The target was a DUF4974 domain-containing protein from Sphingobacteriaceae, possibly a single domain of it.

Target sequence: MKVFNQEEHLSVINAPSTLHPDVMISVFKTNVCSLVDAQSILRFLYKKYPDGMFNFDLEDHDRVFRIAYHQDIISDVVTILKERNFMCEIL

Starting nanobody sequence: QVQLQESGGGLVQPGGSLRLSCAASGFTFSIYDMYWVRQAPEKGLEWVSTIKFDGSSTYYKDSVKGRFTVSRDNAKNTLYLQMNSLKPEDAAQYYCARGTWGYDGKPYLQYRGQGTQVTVSS

Modelled complex:
Amino acid sequence: MKVFNQEEHLSVINAPSTLHPDVMISVFKTNVCSLVDAQSILRFLYKKYPDGMFNFDLEDHDRVFRIAYHQDIISDVVTILKERNFMCEIL
Amino acid sequence: QVQLQESGGGLVQPGGSLRLSCAASGFTFSIYDMYWVRQAPEKGLEWVSTIKFDGSSTYYKDSVKGRFTVSRDNAKNTLYLQMNSLKPEDAAQYYCARGTWGYDGKPYLQYRGQGTQVTVSS
């Protein structure tokens, strides 16, 4: 139900999407809680998937991680996080 | 603890320029797309500009294209809006905001600052 406004009261604007057309969006619960770890994971993912879009919401109770990509990369993303000793669970 | 502090507003004449700044703290600034929005009296929030987390892409409301430039300095955790050729219709409280996207791909604002007032004399 509540996905993107866990600690904030503003949720909607009339801005254009920053996402590429025809992306598949996936949202994960994680245990990534360090700013350094999140940035490291993002740098790696953007190197491997330069046309992908990724972000973390570390303030969220679920430490939400979002991906948007034109192909299904869920298994690879889960593997990447697990290899770095993080939990990752699809929401 | 997410904090966004806007500054740089003021009173200018039509055709003038202002540079807004937004100091960010309490989160990893460099992994979030950032937004400028504005609100004139008795109007709703209006999207002005977006910049990708790494600065690779910028987006503008049509009415400000060519006059406004959004930029960011991730080493200083700071977002900027250079506003040139200001018009009376640009007068508003300007907010920087951290956003994300939902399952439908539409952007959502998660946090914003207190804002900074831009006034254009008529």
């Amino acid at each position: 139900m509540k996905v993107f406004n866990q600690e904030e009261h503003l949720s909607v604007i009339n801005a254009p999407s920053t996402l590429h057309p025809d992306v598949m969006i996936s949202v994960f619960k994680t245990n990534v809680c360090s700013l350094v770890d999140a940035q490291s994971i993002l740098r790696f993912l953007y190197k491997k998937y330069p046309d992908g879009m990724f972000n973390f919401d570390l303030e969220d109770h679920d430490r939400v991680f979002r991906i948007a990509y034109h192909q299904d990369i869920i298994s690879d993303v889960v593997t990447i996080l697990k290899e770095r000793n993080f939990m990752c669970e699809i929401l | 603890q997410v904090q966004l502090q806007e500054s740089g507003g003021g009173l200018v004449q039509p055709g003038g320029s202002l540079r807004l700044s937004c100091a960010a703290s309490g989160f990893t600034f460099s992994i979030y797309d950032m937004y400028w929005v504005r609100q004139a009296p008795e109007k709703g929030l209006e999207w002005v500009s977006t910049i990708k987390f790494d600065g690779s892409s910028t987006y503008y409301k049509d009415s400000v294209k060519g006059r406004f430039t959004v930029s960011r300095d991730n080493a200083k955790n700071t977002l900027y809006l250079q506003m040139n050729s200001l018009k009376p219709e640009d007068a508003a409280q300007y907010y920087c905001a951290r956003g994300t996207w939902g399952y439908d791909g539409k952007p959502y604002l998660q946090y914003r600052g207190q804002g900074t007032q831009v006034t254009v004399s008529s």

All structures and binding effects described here were computed, not measured.

## Mutant 1

Thr28Leu+Thr100Asn changed two binder loops. In CDR1, Thr28 had grazed target Leu35 and Gln39; in CDR3, Thr100 had hydrogen-bonded to target Asn55 and rested against Arg66. The predicted verdict was improved binding, and this mutant became the reference. Leu28 settled against both neighbors, while Asn100 kept threonine's contacts and added a hydrogen bond to target Asp57. Either gain could have helped.

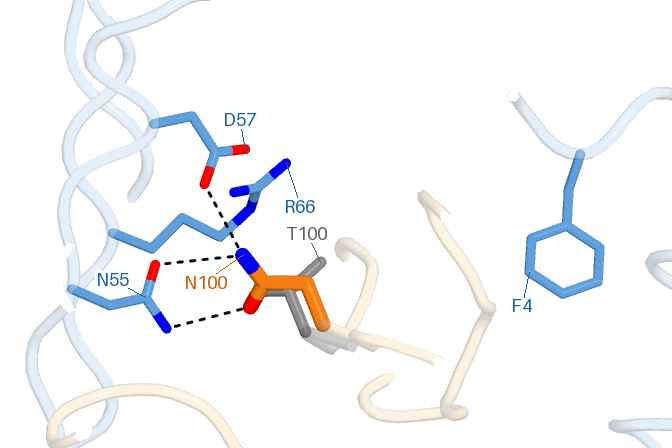
Thr100Asn (old side chain gray, new orange) with target Asn55, Asp57 and Arg66 (blue). Only one of the repeated predictions is pictured each time, with dashes for its possible hydrogen bonds; some don't hold up in repeat predictions, and the text doesn't count them.

## Mutant 2

Leu28Thr+Lys52Ser reverted the leucine beside target Leu35 and Gln39 and shortened a CDR2 lysine touching target Thr18. The computed call was binding sharply down. No reliable binding arrangement emerged, leaving the cause unclear.

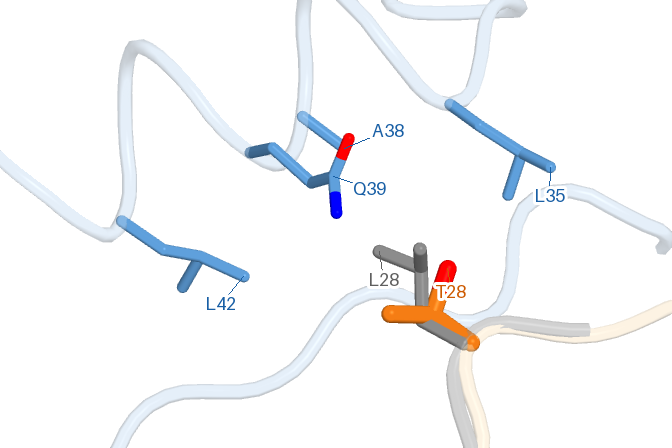
Leu28Thr, overlaid on the reference pose, with target Leu35 and Gln39.

## Mutant 3

Asp33Ile+Leu109Trp replaced a CDR1 aspartate hydrogen-bonded to target Thr18 and a CDR3 leucine against target Phe4 and Val12. The model expected binding to fall. The binder shifted, with Ile33 meeting target Met53 and Asn55, and Trp109 meeting target Leu10 and Val12. The lost polar anchor or the bulkier ring may have displaced it.

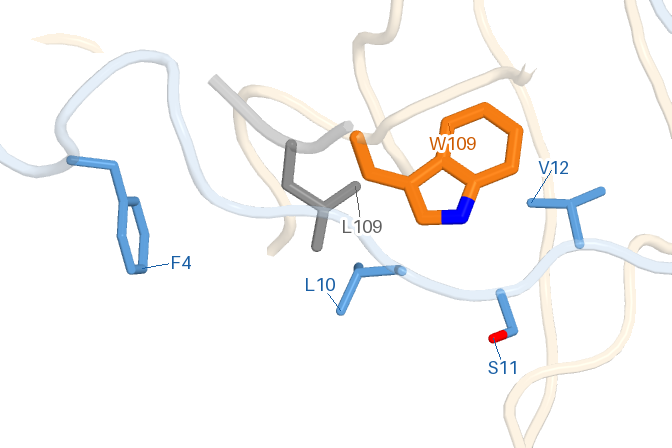
Leu109Trp with target Phe4, Leu10 and Val12.

## Mutant 4

Asn100Glu+Gln110Arg put charges on two CDR3 positions that had both hydrogen-bonded to target Asp57. Predicted affinity turned out lower. Glu100 formed a salt bridge with target Arg66, and Arg110 with target Asp57, but each also approached the other's like-charged partner. Neutral amides probably suited this mixed-charge patch better.

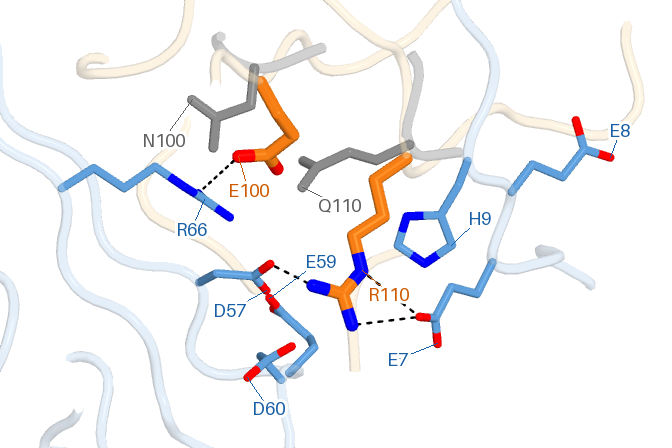
Asn100Glu+Gln110Arg with target Asp57 and Arg66.

## Mutant 5

Asn100Tyr+Tyr103Met altered CDR3, where Asn100 had contacted target Asn55, Asp57 and Arg66, and Tyr103 had leaned on target Val27. Placed in the reference, the pair shifted modelled binding very unfavorably. The binder moved: Tyr100 hydrogen-bonded to target His9, and Met103 only brushed target Ile25 and Val27. Tyrosine may have been too large for asparagine's site.

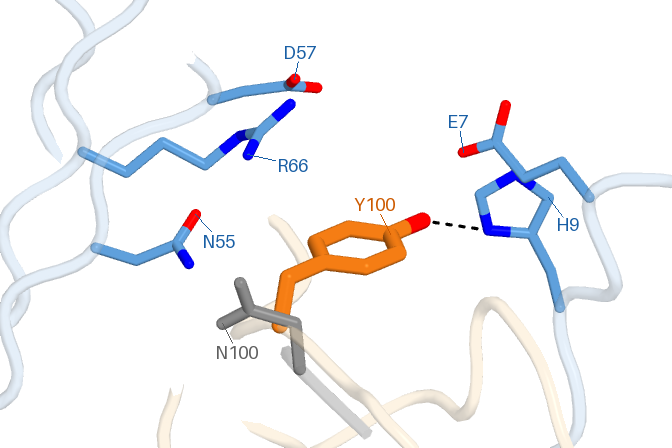
Asn100Tyr with target His9, Asn55, Asp57 and Arg66.

## Mutant 6

Leu28Thr+Tyr103Arg exchanged the leucine against target Leu35 and Gln39 and the ring against target Val27. The model's verdict was improved binding, and both mutations were carried forward. Thr28 made only faint contact, while Arg103 hydrogen-bonded to the backbone of target Leu91, plausibly helped by its long reach. Since Leu28Thr was tolerated here, suspicion for mutant 2 fell on Lys52Ser.

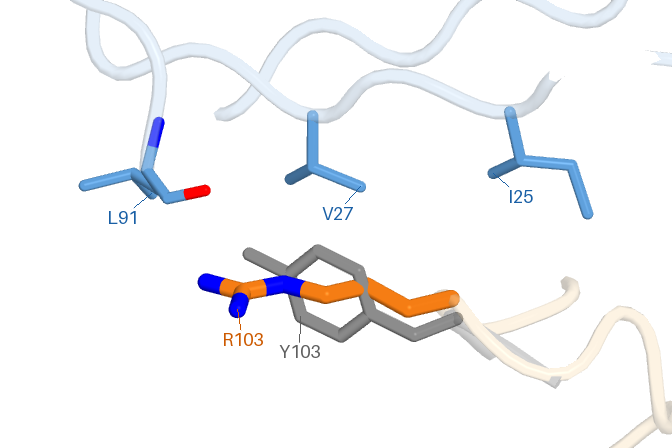
Tyr103Arg with target Val27 and Leu91.

## Mutant 7

Ile31Thr+Trp101Gln made two hydrophobic residues polar. Ile31 in CDR1 had touched target Leu42 and Asn55; Trp101 in CDR3 had nestled among target Leu19, Ile25, Arg66, Ile67 and Ala68. The prediction was binding steeply down. The binder could not be placed with confidence, perhaps because glutamine could not replace tryptophan's broad nonpolar face, though Thr31 may have contributed.

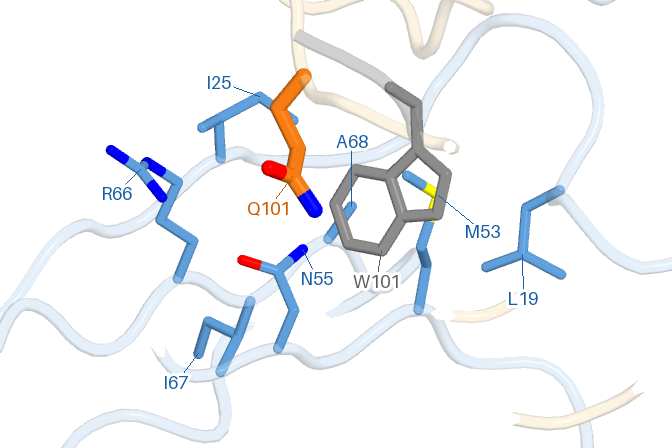
Trp101Gln with target Leu19, Ile25 and Ala68.

## Mutant 8

Thr50Val+Tyr59Ile changed CDR2, where Thr50 had skimmed target Thr18 and Tyr59 had covered target Pro16 and Thr18. Binding was expected to fall substantially. Neither replacement held a lasting contact, the pose changed, and binder Tyr32 lost its hydrogen bond to target Asp57. The Tyr59 ring may have braced this edge.

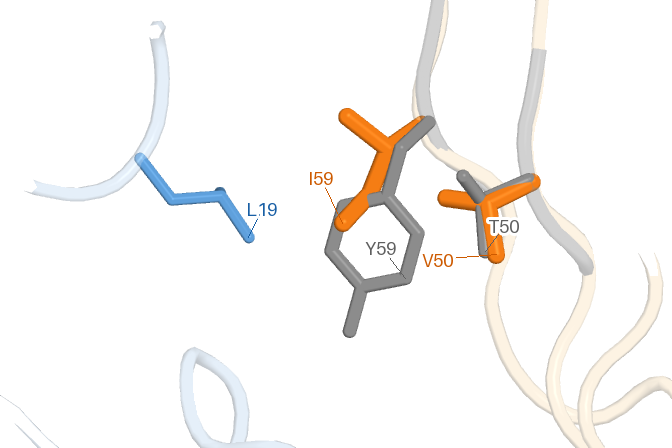
Thr50Val+Tyr59Ile with target Leu19, the old binder overlaid on the new pose.

## Mutant 9

Ile31Val+Ser57Lys trimmed the isoleucine against target Leu42 and Asn55 and replaced a CDR2 serine that had no stable target contact. Computed affinity came out higher, making this the reference. Val31 kept both neighbors and added target Tyr46, while Lys57 remained unengaged. A snugger fit for valine seemed likely, although a longer-range charge effect of lysine was not excluded.

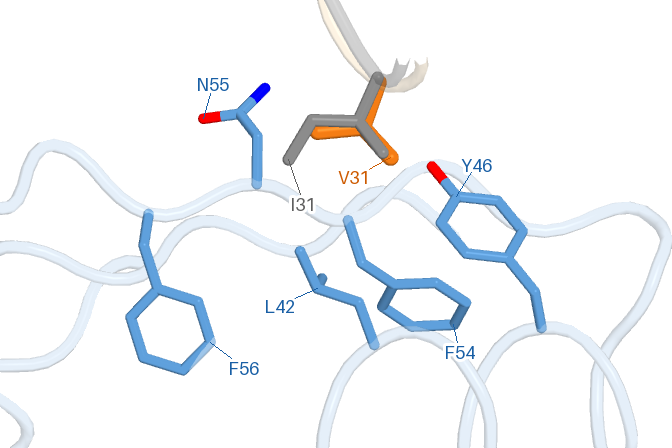
Ile31Val with target Leu42, Tyr46 and Asn55.

## Mutant 10

Asn100Trp+Gln110Ile swapped the amides bonded to target Asp57 for hydrophobic side chains. In the reference, they moved predicted binding strongly for the worse. No dependable pose resulted; crowding, or covering a carboxylate without satisfying it, were possible reasons.

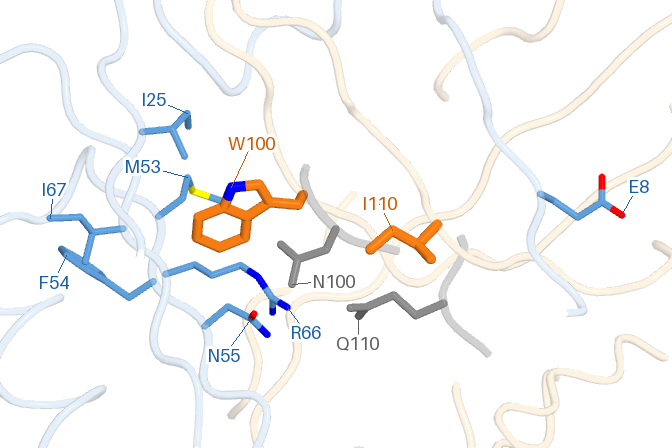
Asn100Trp+Gln110Ile with target Asn55 and Arg66.

## Mutant 11

Lys52Ser+Lys106Gly removed two lysines. Lys52 had by now gained a hydrogen bond to the backbone of target Thr18, whereas Lys106 in CDR3 had no regular partner. The computed verdict was greatly reduced binding. Neither new residue engaged the target. Serine was probably too short to reach Thr18, though glycine might also have loosened CDR3.

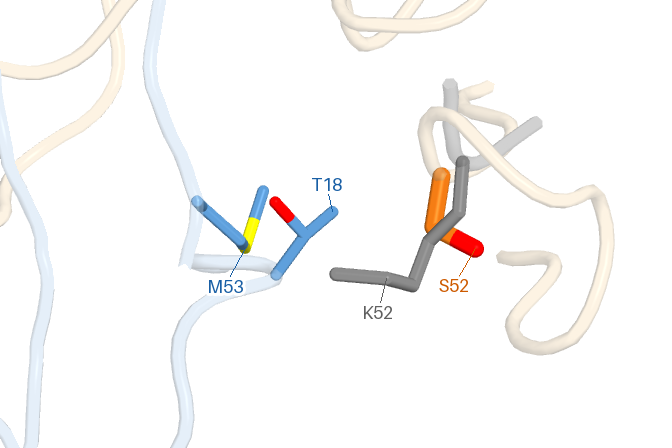
Lys52Ser with target Thr18 and Met53.

## Mutant 12

Asp33Tyr+Leu109Glu revisited the aspartate bonded to target Thr18 and the leucine against target Phe4 and Val12. The model's call was binding far down. The complex was too uncertain to read, but a charge facing nonpolar residues and a ring replacing a small polar anchor were both plausible penalties.

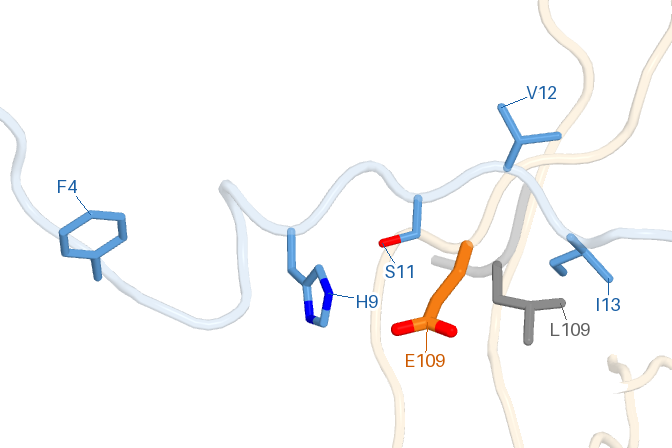
Leu109Glu with target Phe4 and Val12.

## Mutant 13

Val31Ile+Arg103Tyr restored two starting residues. Val31 had touched target Leu42, Tyr46 and Asn55, and Arg103 had bonded to target Leu91. Modelled affinity turned out much lower. Ile31 made only glancing contacts, and Tyr103 returned to target Val27 without the hydrogen bond. This supported the readings of mutants 6 and 9 without separating the two positions.

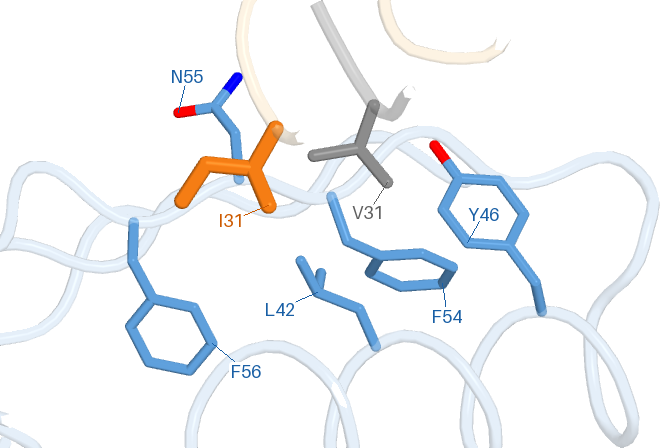
Val31Ile with target Leu42, Tyr46 and Asn55.

## Mutant 14

Gly105Trp+Tyr108Trp enlarged two CDR3 residues. The Gly105 backbone had hydrogen-bonded to target Ser17, and Tyr108 to target Arg66. Added to the reference, they caused a large unfavorable shift in predicted binding. Both bonds vanished as the binder moved, with Trp105 lying along target Ile25 to Val27 and Leu91, and Trp108 against target His9. The original arrangement probably lacked room for the added bulk.

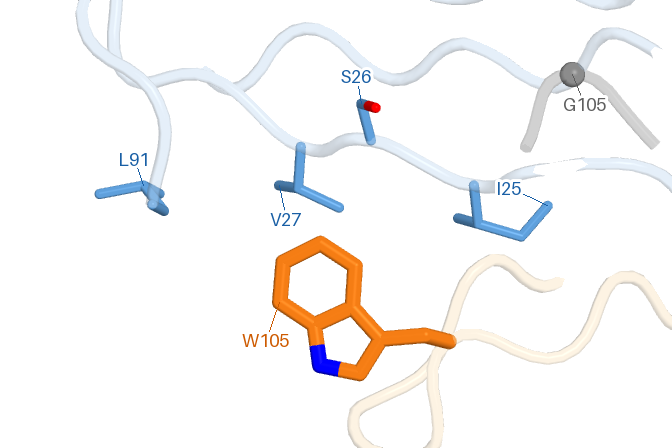
Gly105Trp with target Ile25, Val27 and Leu91, the old binder overlaid on the new pose.

## Mutant 15

Lys52Trp+Arg103Trp replaced the residues bonded to the target backbone at Thr18 and Leu91, respectively. The model expected binding to drop heavily. It gave no trustworthy pose, but rigid rings presumably substituted poorly for flexible, positively charged donors.

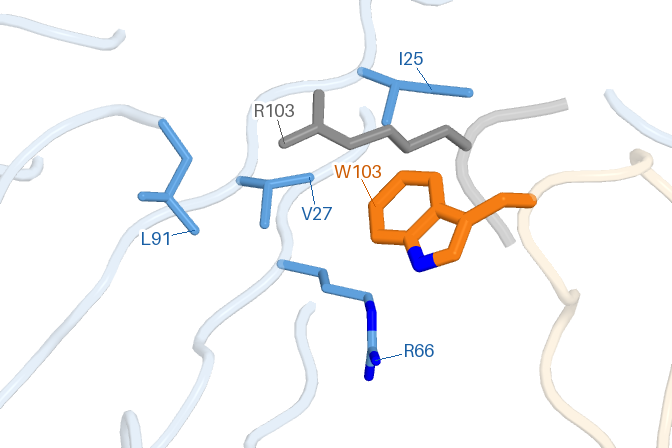
Arg103Trp with target Val27 and Leu91.

## Mutant 16

Tyr32Asp+Asn100Leu changed two partners of target Asn55 and Asp57; Tyr32 in CDR1 had also bonded to the backbone of target Phe56. Predicted affinity ended up far lower. The binder's placement was unresolved. Asp32 may have repelled target Asp57, and leucine's side chain could offer no hydrogen bonds.

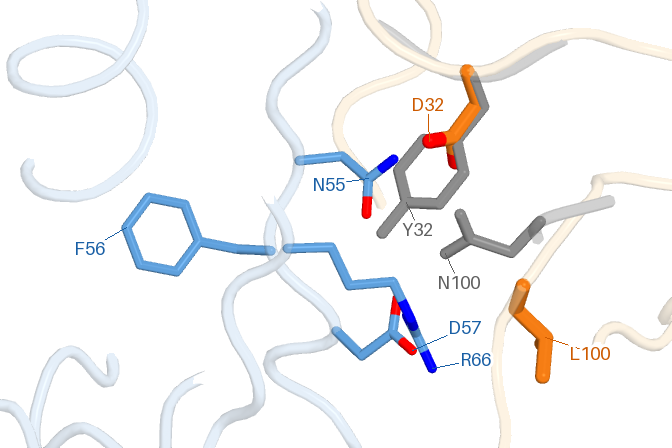
Tyr32Asp+Asn100Leu, overlaid on the reference pose, with target Asn55, Phe56 and Asp57.

## The resulting design

Mutant 9 was the best overall, with predicted binding far better than the start. It carried Ile31Val+Ser57Lys+Thr100Asn+Tyr103Arg, with position 28 back at threonine.

Final sequence: QVQLQESGGGLVQPGGSLRLSCAASGFTFSVYDMYWVRQAPEKGLEWVSTIKFDGSKTYYKDSVKGRFTVSRDNAKNTLYLQMNSLKPEDAAQYYCARGNWGRDGKPYLQYRGQGTQVTVSS

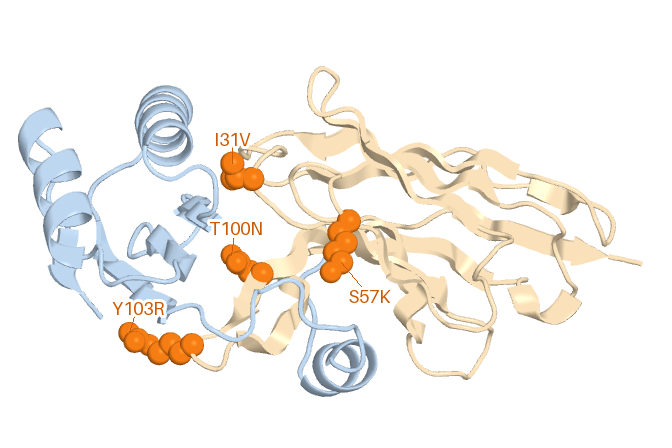
The final complex, with the target pale blue, the binder pale orange and side chains differing from the start as orange spheres.

## What the predictions favored

Because mutations came in pairs, individual preferences remained inferences. At the polar center, the predictions favored neutral hydrogen-bonding side chains, binder Tyr32, Asn100 and Gln110, around target Asp57, which already had a salt bridge to binder Arg98. Long, positive donors suited binder positions 52 and 103, reaching the target backbone at Thr18 and Leu91. Binder Asp33 and Tyr108 added hydrogen bonds to target Thr18 and Arg66.

Nonpolar contacts appeared to depend on size: a compact valine at binder position 31 against target Leu42 and Tyr46, tryptophan at 101 against target Leu19 and Ile25, tyrosine at 59 over target Pro16, and leucine at 109 against target Phe4 and Val12.

The predictions argued against charged or bulky hydrophobic residues at binder positions 100 and 110, shortening Lys52, making Trp101 or Leu109 polar, and crowding tryptophan into positions 105 and 108.